The target was a glutaredoxin domain-containing protein from Bacillota.

Target sequence: MQTRIADRKKFFKRKELHMKVVMYGTKACPDCVEAEEILKEKGIQYLYMEFSDNIGYLKRFLTLRDTNPIFDEVKENHWVGVPCFQFQDGSLSLDIDEVVKRAEEEA

Starting minibinder sequence: DNDDFSDPNFRKQLKDILISLLKDRGKSSEEAVKYLEEKIKKSENEQLKDFLEVLKRFFGEDYESEEFRREFIGRLLKKIFDINQ

All structures and binding effects described here were computed, and none was measured experimentally.

Round 1 tested D4M in binder helix 1, where D4 had no lasting target contact. The predicted effect on binding was strongly unfavorable. M4 also stayed off the target, but the binder shifted, and its R57 and E61 lost contacts with target R65. Local contacts did not explain the shift.

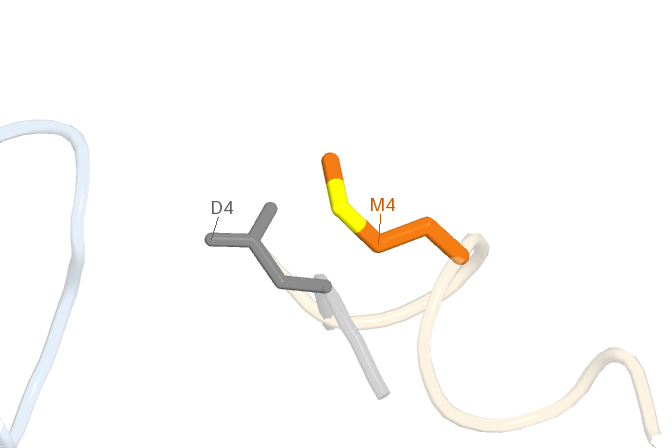
D4M, with the old binder laid onto the new pose, the old side chain gray and the new one orange; target residues, blue in close-ups, are too distant to appear. The close-ups each come from a single predicted structure, whose polar contacts are dashed; a bond that most other predictions lack is treated as absent in the text.

Round 2 combined Y63G+R75K. Binder loop residue Y63 had rested against target H78, and R75 in helix 5 against target K27 and A28. The pair strengthened predicted binding and became the reference. G63 gave up the histidine contact, whereas K75 kept both partners; lysine may have fitted beside them better than the bulkier arginine.

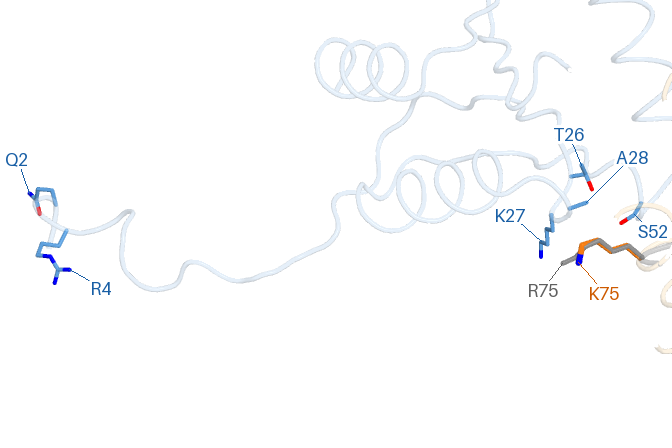
R75K, with target T26, K27, A28 and S52 among the residues drawn.

Round 3 introduced F58W+K75G. F58 in binder helix 4 had touched target F51, L58 and V80, and K75 target K27 and A28. The modelled complex was much weaker. No reliable binding arrangement emerged. Tryptophan may have overfilled the hydrophobic site, or glycine may have destabilized helix 5.

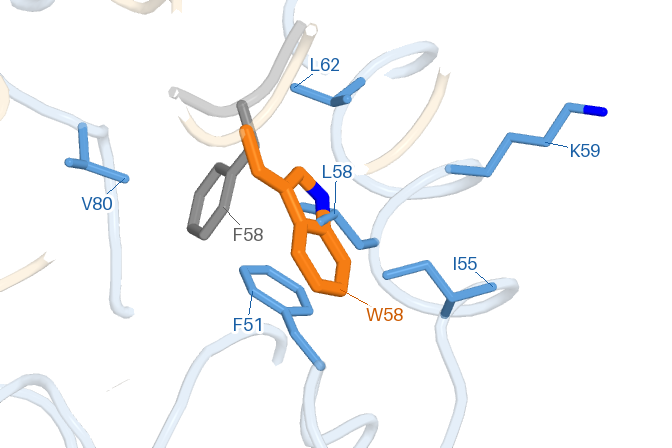
F58W laid onto the earlier pose, near target F51, L58, L62 and V80.

Round 4 applied G63Y to the binder's loop glycine, which lacked a stable partner. The substitution appeared to improve computed binding and was carried forward. Y63 again lay against target H78, probably a useful contact between rings. The new reference differed from the start only by R75K, which identified lysine as the source of the gain in round 2.

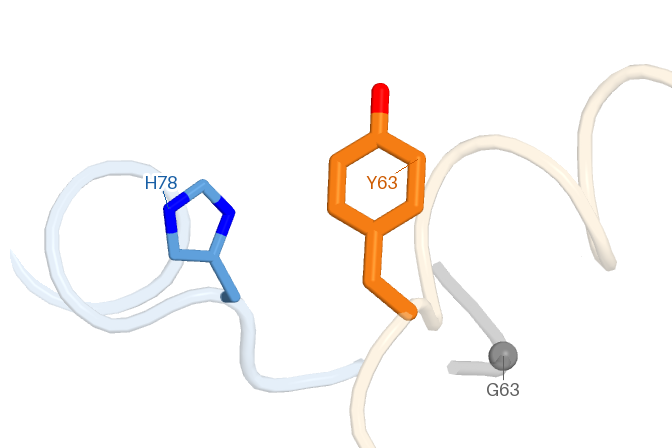
G63Y beside target H78, with the old binder laid onto the new pose.

Round 5 paired F51Q+E64G. Binder F51 in helix 4 had contacted target I55, while loop residue E64 had no persistent contact. Predicted affinity declined sharply. Q51 still reached I55, but the binder moved and its Y63 left target H78. Either reduced hydrophobic coverage or a more flexible loop could have been responsible.

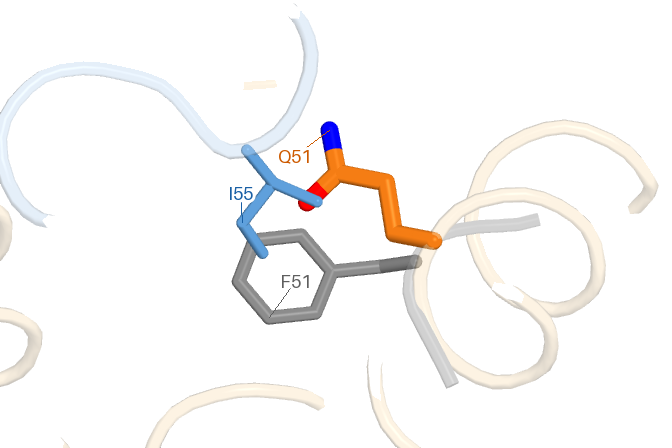
F51Q beside target I55.

Round 6 tested F58V, replacing the binder ring that sat among target F51, L58 and V80. Following this substitution, the complex was predicted to be far less stable. The binder could not be placed with confidence, suggesting that valine was too short to fill this site.

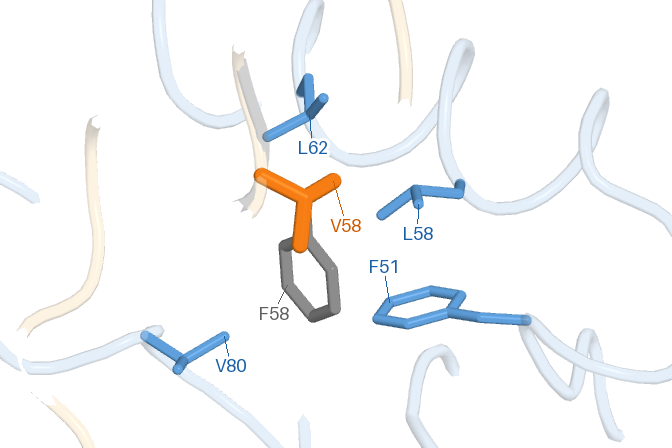
F58V laid onto the earlier pose, with target F51, L58, L62 and V80.

Round 7 made K79H in binder helix 5, where lysine had touched target S52 and formed a salt bridge with target D53. The computed effect on binding was highly unfavorable. The variant had no dependable pose. Histidine, shorter and mostly uncharged, probably could not sustain the salt bridge.

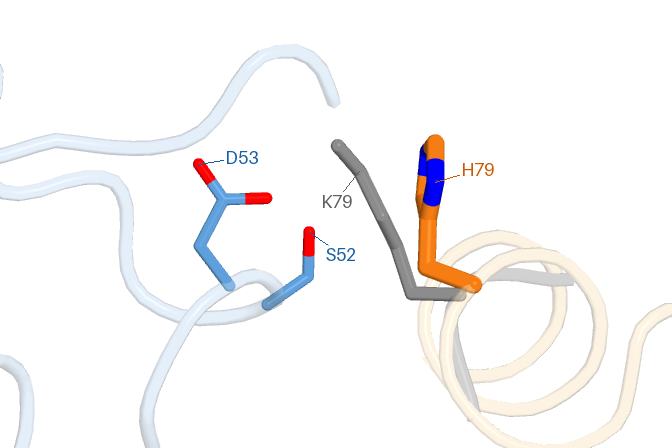
K79H laid onto the earlier pose, with target S52 and D53.

Round 8 placed D62I in the binder loop, where aspartate had only grazed target H78. This weakened predicted binding. I62 reached target R65 and V80, but binder F58 lost target V80 and binder Y63 lost target H78. Branching close to the backbone may have made isoleucine displace its neighbors.

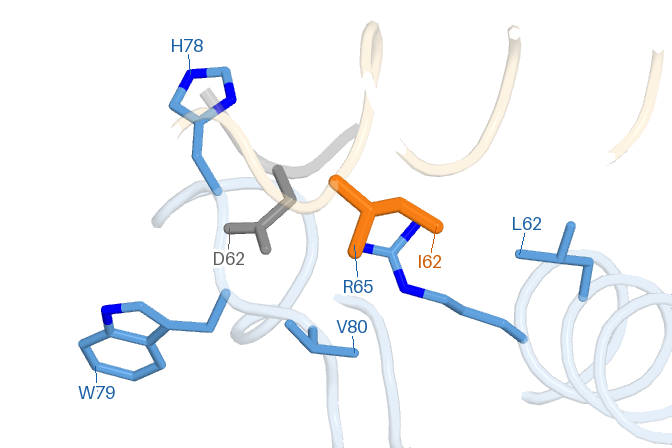
D62I among target L62, R65, H78, W79 and V80.

Round 9 tried D62M at the same aspartate, with its marginal contact to target H78. The modelled complex was tighter, and the variant became the reference. M62 lay against target R65, W79 and V80, and binder Y63 gained a backbone-to-backbone hydrogen bond with target H78, although binder E61 lost its salt bridge to target R65. Flexible, unbranched methionine apparently fitted this surface without dislodging the loop.

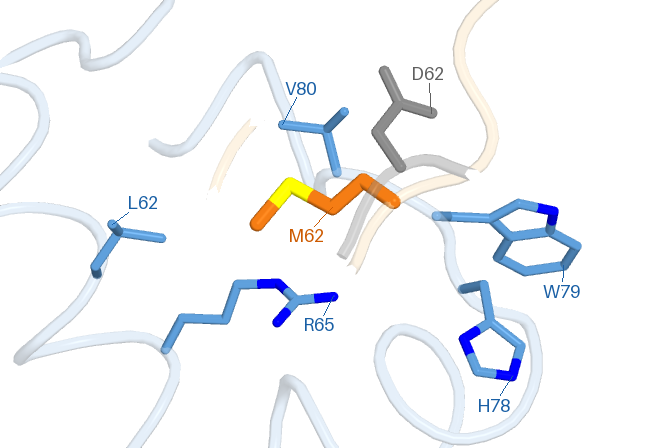
D62M among target L62, R65, H78, W79 and V80.

Round 10 combined R57K+F68A. R57 in binder helix 4 had touched target L62 and formed a salt bridge with target D66, close to the like charge of R65. Binder F68 in helix 5 had covered target T26, A28 and C29. The pair appeared to impair computed binding severely. No trustworthy pose remained, so the shorter reach of lysine and the loss of the ring were both possible causes.

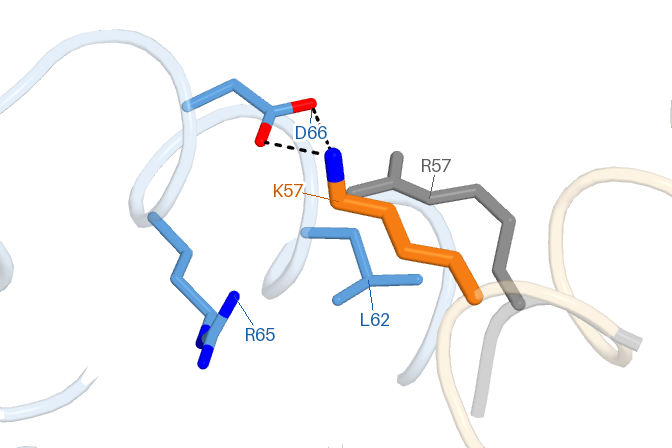
R57K with target L62, R65 and D66.

Round 11 examined K75Y, at the binder lysine lying against target K27 and A28. For this variant, predicted affinity declined. Y75 kept the same partners, so the contacts offered no explanation, though a bulky side chain may have been unwelcome here.

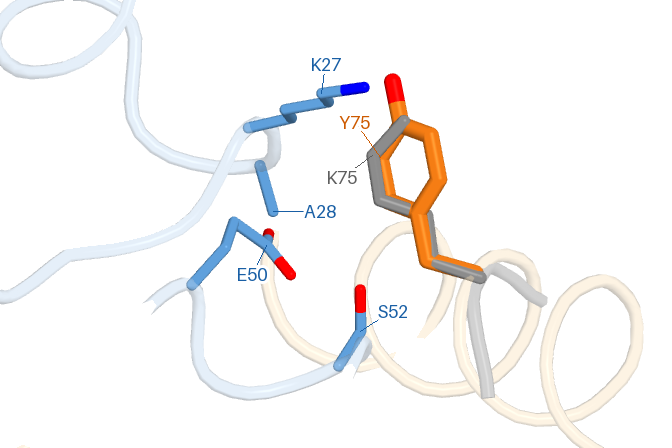
K75Y with target K27, A28, E50 and S52.

Round 12 introduced E64L+K75N. Binder E64 by then touched target V80, and K75 still met target K27 and A28. Following these substitutions, the modelled complex was more stable, and both entered the reference. L64 only brushed V80, N75 retained K27 alone, and binder F58 lost target F51. These reduced contacts did not explain the gain. Removing a positive charge beside target K27 may have helped, but neither substitution was tested alone.

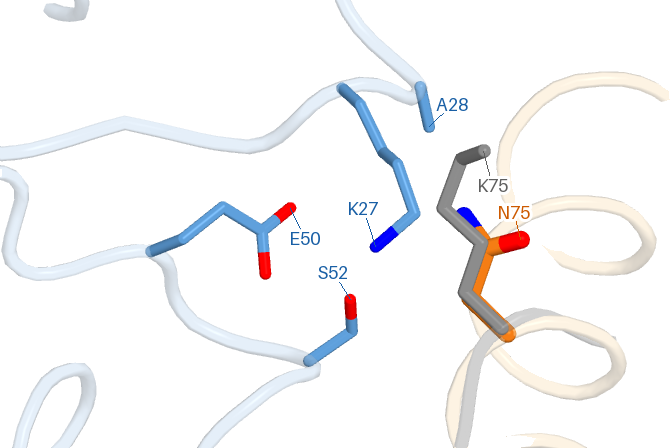
K75N with target K27, A28, E50 and S52.

Round 13 paired V54I+Y63R. V54 in binder helix 4 had contacted target I55, L58 and K59, while Y63 had met target H78 through packing and a backbone hydrogen bond. The predicted effect on binding was essentially null, and the reference stood. Both new residues preserved those contacts, and R63 added a hydrogen bond to the backbone of target N77. Both substitutions seemed tolerated, although opposing effects could have cancelled.

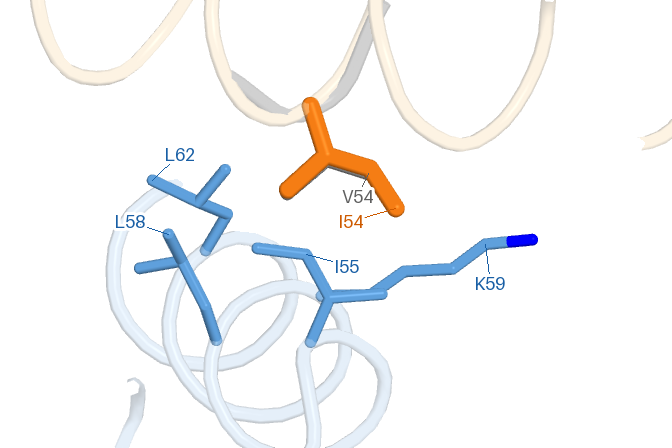
V54I with target I55, L58, K59 and L62.

Round 14 tested M62W, at the binder methionine then touching target R65 and V80. The substitution weakened predicted binding. W62 spread across target L62, R65, H78, W79 and V80 and hydrogen-bonded to the W79 backbone, but binder E61 lost a backbone hydrogen bond to target H78. The rigid ring may have strained the loop enough to outweigh its added contacts.

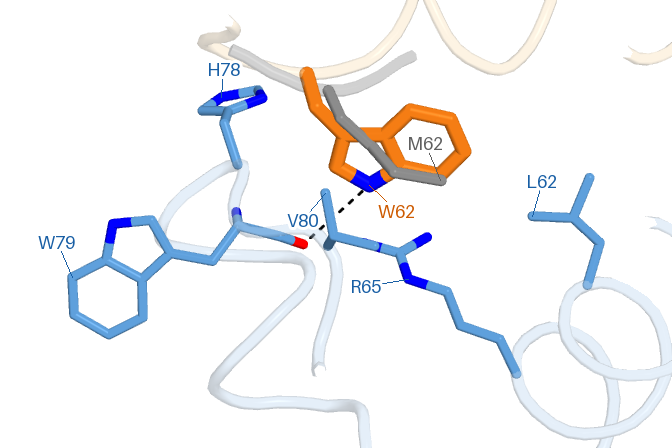
M62W among target L62, R65, H78, W79 and V80.

Round 15 made F72S+L76V in binder helix 5. F72 had rested on target T26, F51 and S52, and L76 on target S52. With both introduced, the computed complex was far weaker. S72 merely skimmed target A28, while V76 kept S52. Binder K79 gained salt bridges with target E50 and D53 but approached the like charge of K27. Lost aromatic packing was the likeliest cause, although valine's poor helix propensity may have contributed.

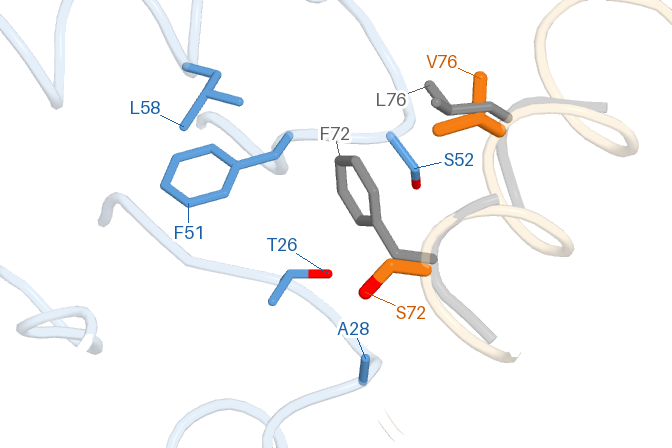
F72S+L76V with target T26, A28, F51, S52 and L58.

Round 16 combined F51N+F68L. Binder F51 had touched target I55, and F68 target T26, A28 and C29. The pair appeared to have little effect on predicted binding and was not retained. N51 kept I55, which binder L55 and L76 now also reached. L68 kept A28 and C29, but neither it nor binder F72 met target T26. Repacking may have compensated for the missing rings. This tolerance of a polar residue at binder position 51 hinted that E64G had mattered in round 5.

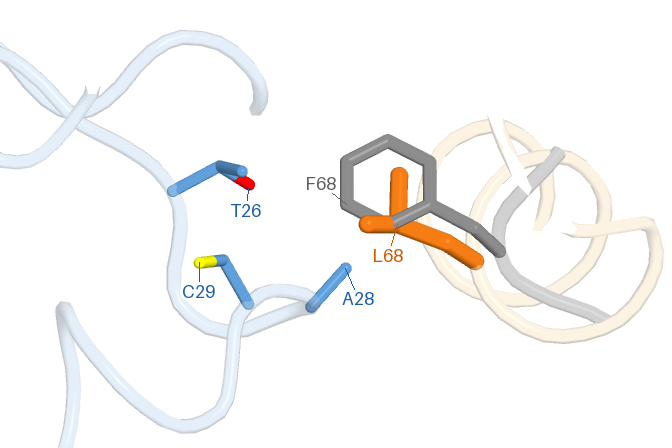
F68L with target T26, A28 and C29.

Round 17 tested L22E+V54I. L22 in binder helix 2 had no sustained target contact, and V54 lay against target I55, L58 and K59. Predicted affinity held roughly steady, and the reference was unchanged. E22 stayed off the target and I54 kept valine's partners, again suggesting room for a slightly larger aliphatic side chain.

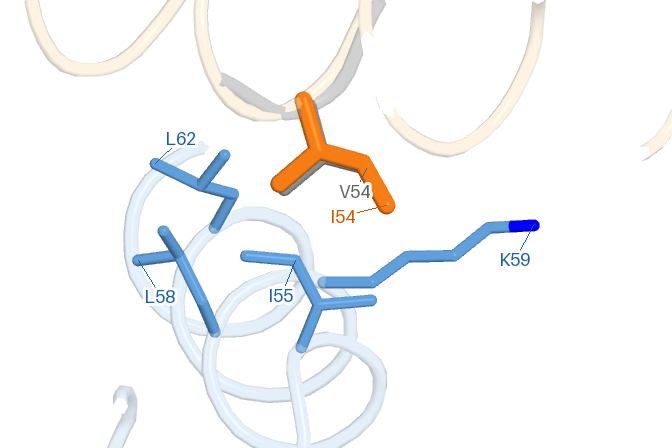
V54I beside target I55, L58, K59 and L62.

The best design overall was the reference from round 12, which carried D62M+E64L+R75N relative to the start. It had a confidently modelled interface and was predicted to bind far better than the starting design.

Final sequence: DNDDFSDPNFRKQLKDILISLLKDRGKSSEEAVKYLEEKIKKSENEQLKDFLEVLKRFFGEMYLSEEFRREFIGNLLKKIFDINQ

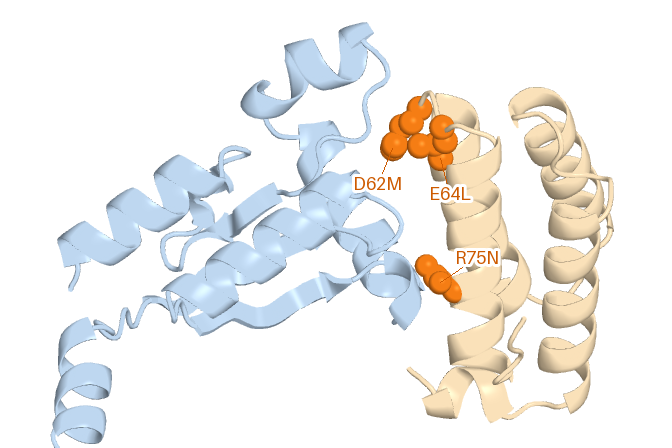
The final complex, with the target pale blue, the binder pale orange and side chains that differ from the start as orange spheres.

Taken together, the predictions favored hydrophobic packing from two binder helices and the loop between them. In helix 4, this meant valine or isoleucine at position 54 against target I55, L58 and K59, and phenylalanine at 58 against target L58 and V80. In helix 5, it meant phenylalanine at 72 against target T26, F51 and S52, leucine at 76, and phenylalanine or leucine at 68 against target A28 and C29. Except at 58, these preferences rested on paired substitutions. Positive side chains appeared to suit the target's aspartates, with binder K79 facing D53 and, less certainly, binder R57 facing D66.

In the binder loop, the predictions favored flexible methionine at 62, against target R65 and V80, and a side chain at 63 able to lie on target H78. At binder position 75, lysine was preferred to arginine or tyrosine, and asparagine together with L64 did better still. The predictions argued against isoleucine or tryptophan at 62, valine at 58, histidine at 79, glycine at 63 and the remote D4M, as well as combinations that put very small residues at 68 or 72. Added contacts were of little predicted value when they cost neighboring residues their own.